Target, a bacterial methylated-DNA--protein-cysteine methyltransferase: MTAGSFTHLDTPLGRLLLTADQDGTLTSLHCARDVPAGLREDPEPFAAAREQLDAYFAGELRAFRLPLRAPGTEFRRRVWAALDEVPYGSTLTYGELAARIGAPRAAVRAVGGALGANPLLIVRPCHRVIGADGSLTGYAGGLDRKIRLLTLEGALRG

Starting minibinder, 66 residues: QEYDFEYEAYLFMKDHYERLQLYKETGDESYYKTPYGPSSKADFLLSESEEAELKRIIENYERKHQ

Computed backbone of the complex, before any changes:
Amino acid sequence: MTAGSFTHLDTPLGRLLLTADQDGTLTSLHCARDVPAGLREDPEPFAAAREQLDAYFAGELRAFRLPLRAPGTEFRRRVWAALDEVPYGSTLTYGELAARIGAPRAAVRAVGGALGANPLLIVRPCHRVIGADGSLTGYAGGLDRKIRLLTLEGALRG
Amino acid sequence: QEYDFEYEAYLFMKDHYERLQLYKETGDESYYKTPYGPSSKADFLLSESEEAELKRIIENYERKHQ
Repeated sequence: MTAGSFTHLDTPLGRLLLTADQDGTLTSLHCARDVPAGLREDPEPFAAAREQLDAYFAGELRAFRLPLRAPGTEFRRRVWAALDEVPYGSTLTYGELAARIGAPRAAVRAVGGALGANPLLIVRPCHRVIGADGSLTGYAGGLDRKIRLLTLEGALRG
Repeated sequence: QEYDFEYEAYLFMKDHYERLQLYKETGDESYYKTPYGPSSKADFLLSESEEAELKRIIENYERKHQ
């Protein structure tokens, strides 16, 4: 029932779709082309996100300061909160992220599931989580985009 | 304090445990690969104690929730 808004943003990663709730709080950031039903095109709620994303891709911003709201299970929200603390230019493994939320290493696939469910690419940095062997494994926006993000941040060794 | 797992986490952990048993039986590397998440062999394989912990977590969840 809640009306929300959307806008598109052209970036070096291609065209992004941004959505926000009725309060203007960012709710998703994807590479998808289809707009969810019931949203109104309105660029105004996205002015801060546009400015910060432009600066990020220019190499001028290392930390986003945006209000975010992504509904999820308690487990997903714990993983996402820990993910938000991974700094620009750094990576960590799925096992290390599990440890940060007090979960055993046996929970690594559950952590991966929560990262795959992240609706806010880039601003919530799931691209910074890698496999224990150093492999990039997967990314909701595609491995090419993960490589580009890590390269921009100076986090990719080769 | 023990970490309390939700249903979603339980489903992933149960799937992981089942895939571990199948991998041990067949040697088929497809059981550890996925298009998403931690699909490396290093993320997939668990020590004996870690696997026992995984099994206990699964069983505890199932007992509580039938």

The site ran from the target's T73–R78, across a loop and helix spanning I101–G113, to the loop at G131–T137, with Y94 alongside. The structures and binding effects described here were all model predictions, and experiments might show otherwise. Each variant was compared with the reference, the best design up to that point, and mutations always refer to the binder.

Y3→M/L46→Y/L54→I changed two loop positions and one in helix 2. Binder Y3 had hydrogen-bonded to target R78 and rested against G102 and A103, while both leucines touched target A106. The predicted classification was strongly affinity-reducing. Y46 and I54 still reached A106, but M3 only grazed target T73, so losing the anchor at position 3 may have been costly.

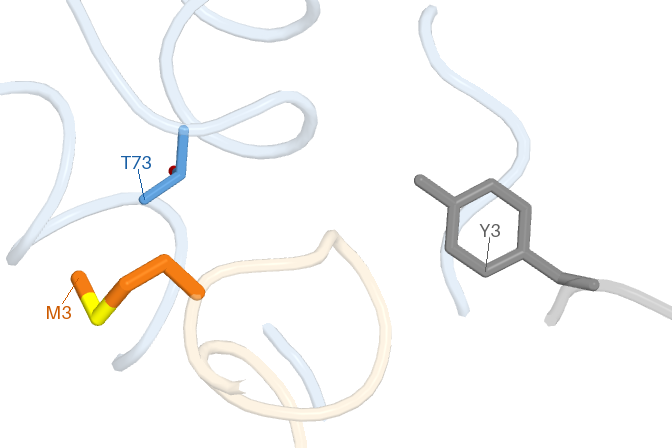
Y3→M near target T73, with the old binder laid onto the new pose; close-ups show old side chains gray, new ones orange and target residues blue. In every panel, a dashed line is a polar contact in that particular model; the discussion ignores those that don't recur across predictions.

E6→K/S39→Q altered two loop residues. Binder E6 had hydrogen-bonded to target T73 and the backbone of E74 and F75, despite sharing E74's charge; S39 skimmed target T137. With these mutations, the modelled complex seemed more loosely bound. K6 formed a salt bridge with E74 but gave up the hydrogen bonds, suggesting that charge pairing alone was not enough here.

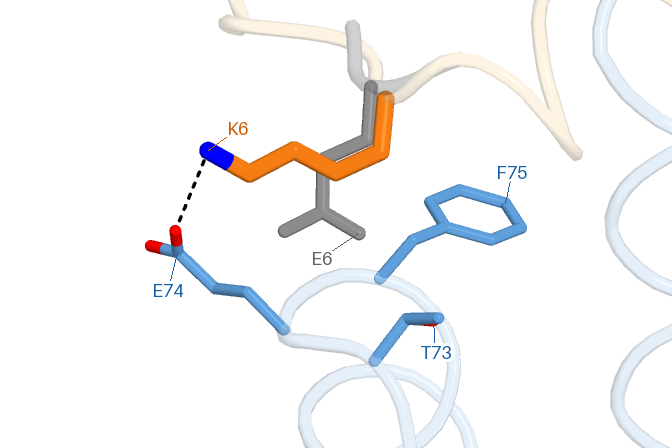
E6→K with target T73, E74 and F75.

E8→W/S40→H replaced a helix 1 glutamate salt-bridged to target R76 and a loop serine lying lightly against the target's A132–T137 stretch. The prediction was that this might render the binder far less potent than the reference. No reliable pose emerged. Tryptophan cannot keep the salt bridge, though added bulk at either position could also have mattered.

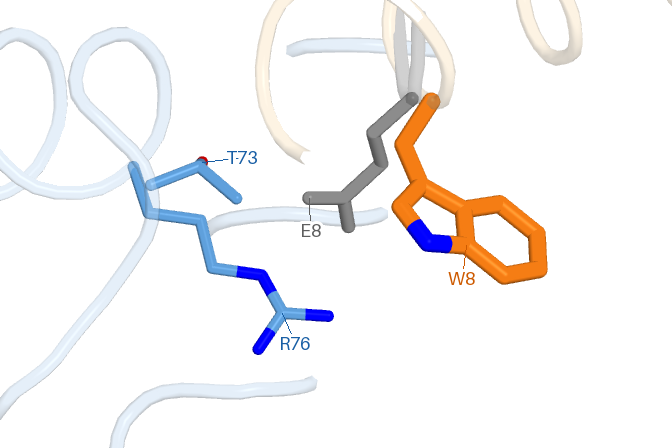
E8→W near target T73 and R76, with the variant laid onto the earlier design's pose.

E6→D/F44→Y shortened the acid beside target T73–F75 and added a hydroxyl to a loop ring that leaned on target R109. This binder was expected to bind about as avidly as the reference, which stayed in place. D6 kept hydrogen bonds to T73 and the F75 backbone, and Y44 still met R109, consistent with conservative changes.

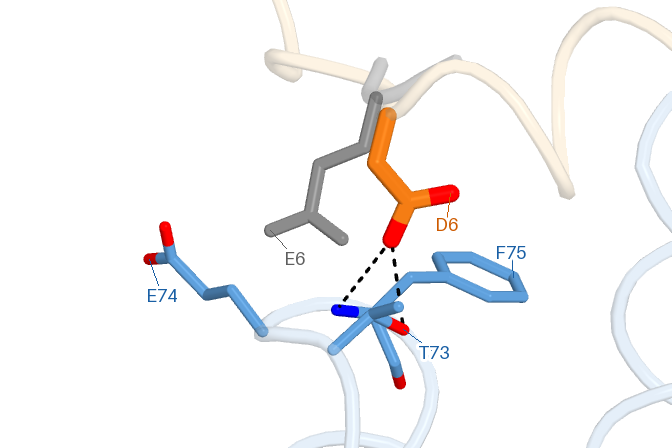
E6→D with target T73, E74 and F75.

Y3→I/S40→N exchanged the tyrosine at target R78, G102 and A103, along with the serine skimming the A132–T137 stretch. According to the prediction, this variant bound better, and it became the reference. I3 traded the hydrogen bond for packing against target F75, R78, G102 and A103, while N40 settled against target D133. A branched hydrophobe plausibly suited the patch beside F75, although either mutation could have supplied the gain.

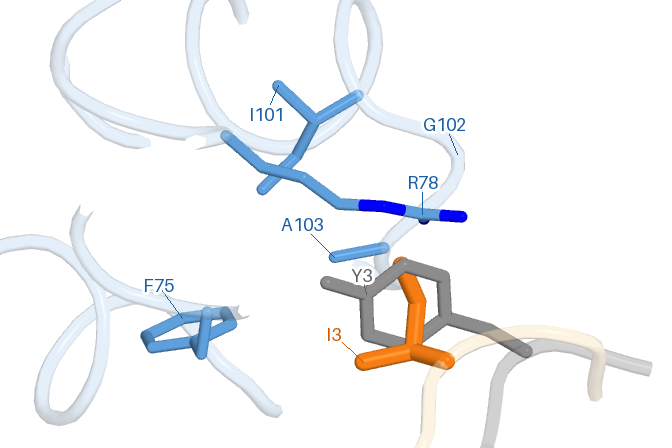
Y3→I with target F75, R78, I101, G102 and A103.

K33→L/S47→H changed loop residues that only brushed target R109 and R105, respectively. With the reference as the baseline, predicted affinity fell sharply. The variant could not be placed on the target with confidence, and such faint original contacts did not explain why.

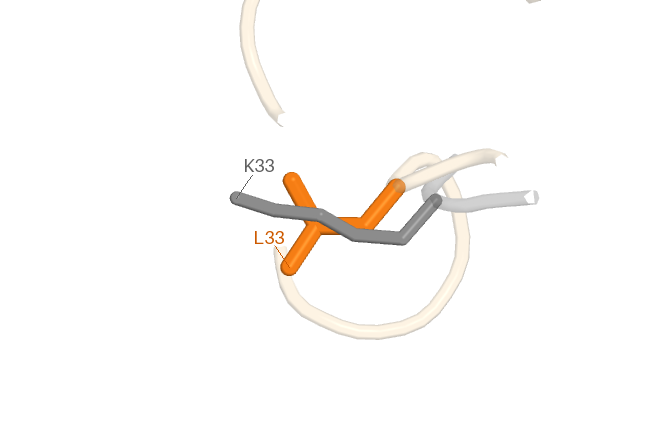
K33→L, with the variant laid onto the earlier design's pose and no target residue close enough to draw.

F5→E/D43→E again involved loops. Binder F5 had lain against target F75 and A107, and D43 had touched target G131 and A132, hydrogen-bonding to the latter's backbone. The pair was computed to be strongly affinity-reducing. E43 kept that bond but approached target D133, while E5 sat near target E74 and lost A107. Like-charge repulsion and the missing aromatic ring were both plausible causes.

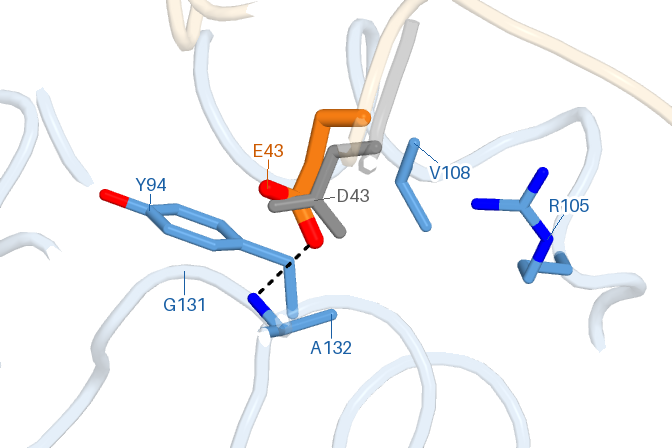
D43→E with target Y94, R105, V108, G131 and A132.

E6→R/Y36→R/S47→D replaced loop residues that had, in turn, hydrogen-bonded to target T73, rested on G116 and brushed R105. The predicted complex seemed less tightly bound. Neither R6 nor D47 held a steady contact, and R36 only grazed target G113. Binder I3, F5 and A9 also lost packing, so the region around target F75 may have loosened.

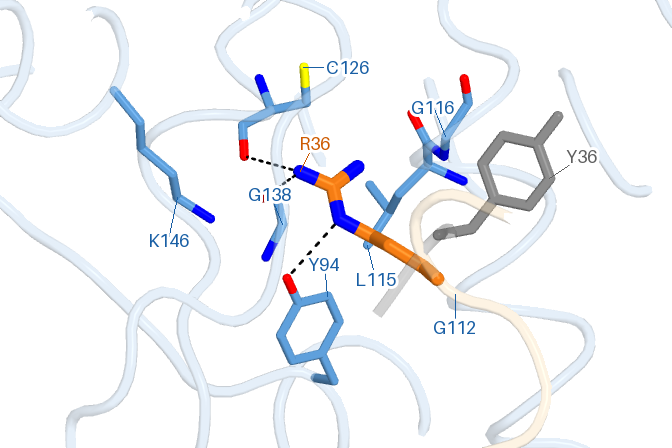
Y36→R with target residues including Y94, G112, L115 and G116.

E6→L/T34→S removed the acid touching target T73 and F75 and trimmed a loop threonine resting on target R109. In the model, this left the binder about as potent, and the reference was kept. L6 had no stable partner and S34 made only faint contact. However, binder E8 took up a hydrogen bond to T73 and M13 reached target A106, which may have compensated.

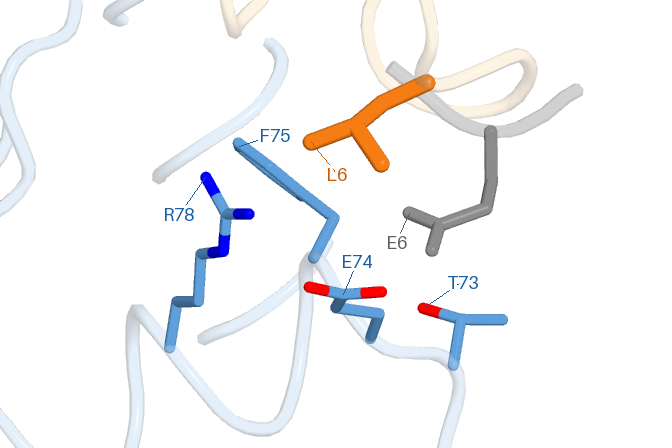
E6→L with target T73, E74, F75 and R78.

F5→Y/E6→D changed the ring against target F75 and A107 and the acid bonded to T73. This binder was expected to bind more avidly, and it became the reference. Y5 and D6 preserved those contacts, while binder A9 gained target A110 and A42 gained D133; some packing by F12 and D43 was lost. Subtle reseating may have helped. E6→D had been neutral earlier, but with another partner mutation, so Y5 could not be credited alone.

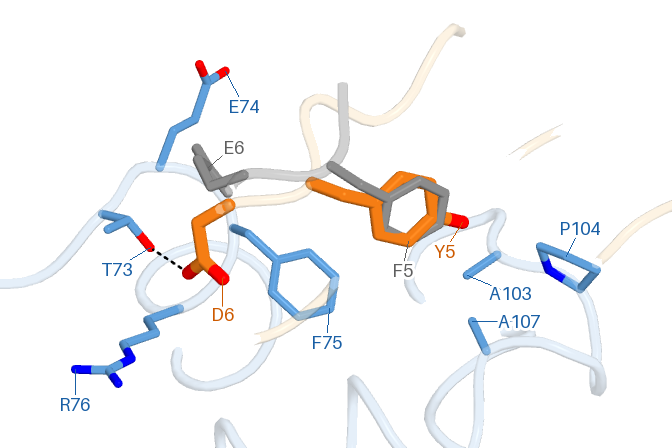
F5→Y/E6→D with target residues including T73, E74, F75 and A107.

I3→Q/K33→H/D43→A altered the isoleucine against target F75 and I101–A103, the lysine brushing R109, and the aspartate bonded to the A132 backbone. The variant was predicted to bind far worse than the reference. Q3 hydrogen-bonded to target R78 and the I101 backbone but left F75, and the H33 backbone bonded to R109. A43 lost A132, as did binder A42. The new hydrogen bonds apparently did not repay these losses.

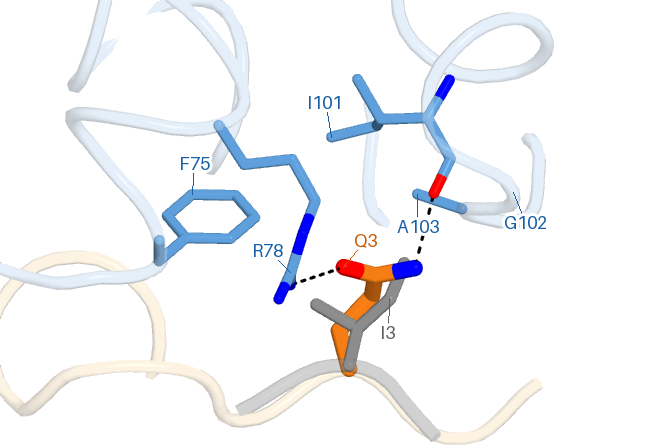
I3→Q with target F75, R78, I101, G102 and A103.

D43→E/E50→V lengthened the aspartate at target A132 and replaced the helix 2 glutamate salt-bridged to target R105. Against the reference, this greatly lowered computed affinity. Neither new residue kept a lasting contact, the pose shifted, and binder D6 lost its bond to target T73. The two acids had probably helped hold the binder in register.

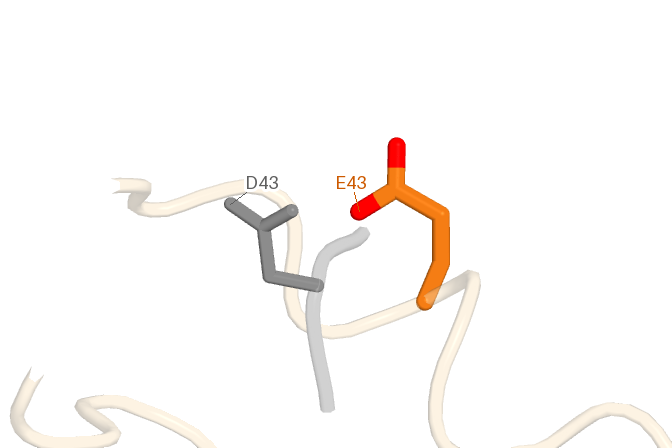
D43→E, with the old binder laid onto the new pose and no target residue close enough to draw.

F12→I/Y32→I/A42→E changed one helix 1 residue and two in loops. Binder F12 had contacted target R109 and G113, and the Y32 backbone had bonded to R109. A42 had touched target A132 and D133, its backbone bonding to R105. The predicted class was affinity-enhancing, and this variant became the reference. I12 still met R109, both backbone bonds survived, and E42 kept A132. The contacts did not explain the gain, though extra negative charge may have suited this arginine-rich face.

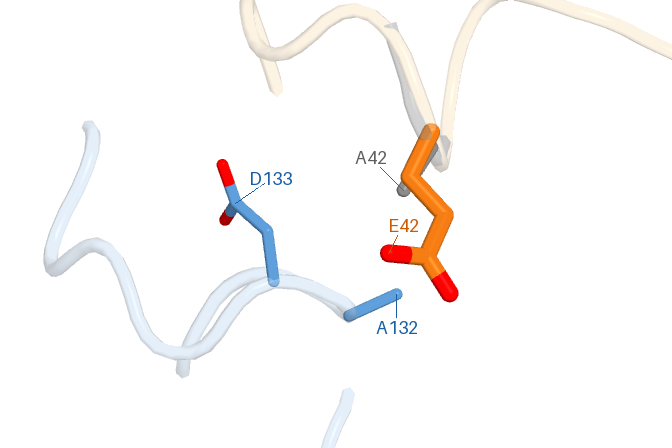
A42→E with target A132 and D133.

E2→D/I12→V/D43→K shortened a loop residue grazing target R78, shrank the one against R109, and reversed the charge beside A132. The modelled complex seemed much more loosely bound. D2 stayed marginal, and V12 touched target R109 and A110. K43 formed a salt bridge with target D133 but lost the A132 backbone bond, and binder I32 and P38 lost their holds on R109 and Y94, respectively. As at position 6, a new salt bridge seemed a poor exchange.

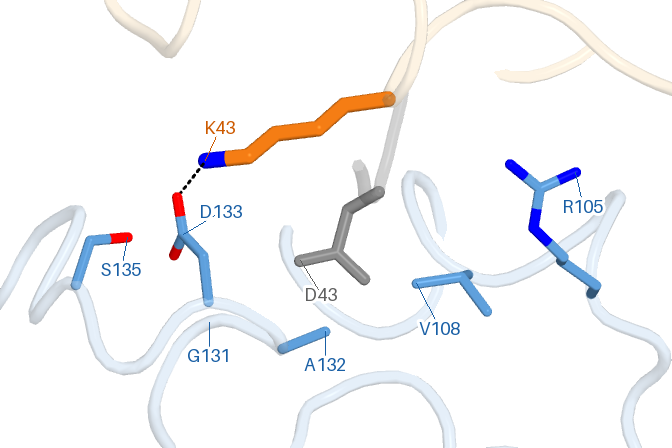
D43→K with target residues including R105, G131, A132 and D133.

I32→V/Y36→F trimmed two loop residues, the first bonded through its backbone to target R109 and the second skimming R109, G112 and G113. The predicted potency was about equal, so the reference stood. V32 and F36 retained these contacts, although binder P38 lost touch with R109. A backbone bond need not depend on the side chain, which probably explained the tolerance at position 32.

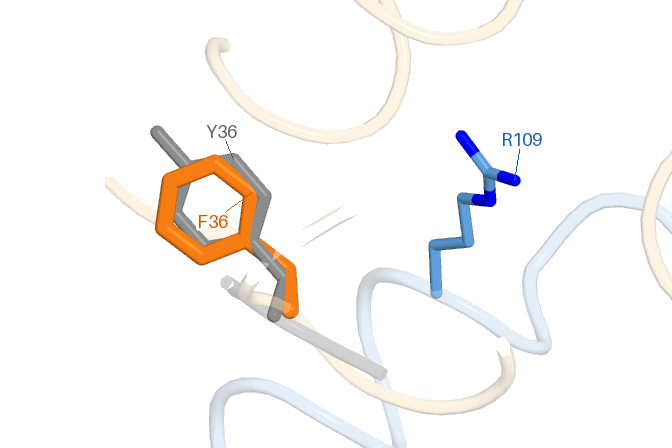
Y36→F with target R109.

D6→Q/E50→K replaced the aspartate bonded to target T73 and reversed the charge of the glutamate paired with target R105. This binder was expected to bind far less avidly than the reference, and no trustworthy pose was found. Repulsion between K50 and R105 was a likely contributor, though the effect of Q6 could not be separated.

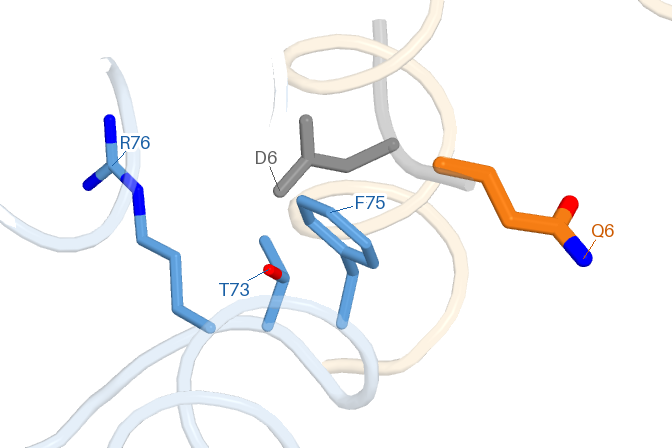
D6→Q near target T73, F75 and R76, with the variant laid onto the earlier design's pose.

The best design overall carried Y3→I/F5→Y/E6→D/F12→I/Y32→I/S40→N/A42→E. It was predicted to bind far better than the start, with a confidently modelled interface.

Final sequence: QEIDYDYEAYLIMKDHYERLQLYKETGDESYIKTPYGPSNKEDFLLSESEEAELKRIIENYERKHQ

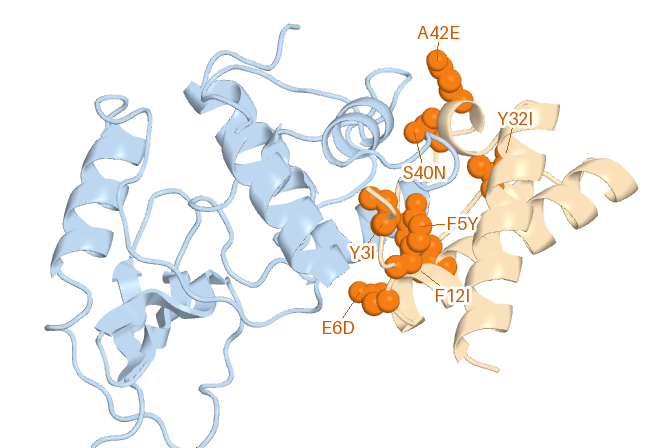
The whole final complex, with the target pale blue, the binder pale orange and side chains that differ from the start as orange spheres.

For this target, the predictions favored nonpolar packing around its F75, from a branched hydrophobe at binder position 3 and an aromatic ring at 5. A short acid at 6 suited target T73, although leucine was tolerated. Target R109 was held by binder I12, H16, T34 and P38 and by the backbone at 32, where a small branched side chain sufficed. Binder L46, L54 and I57 covered target A106 and P104. Aspartate at 43, against the target's A132 backbone, and glutamate at 50, paired with its R105, looked especially worth keeping, since every variant that replaced either fared far worse.

The predictions argued against methionine or glutamine at 3, an acid at 5, a positive charge at 6, 43 or 50, and giving up existing hydrogen bonds or packing for a new salt bridge. Because mutations were always tested in combination, each of these preferences remained an inference.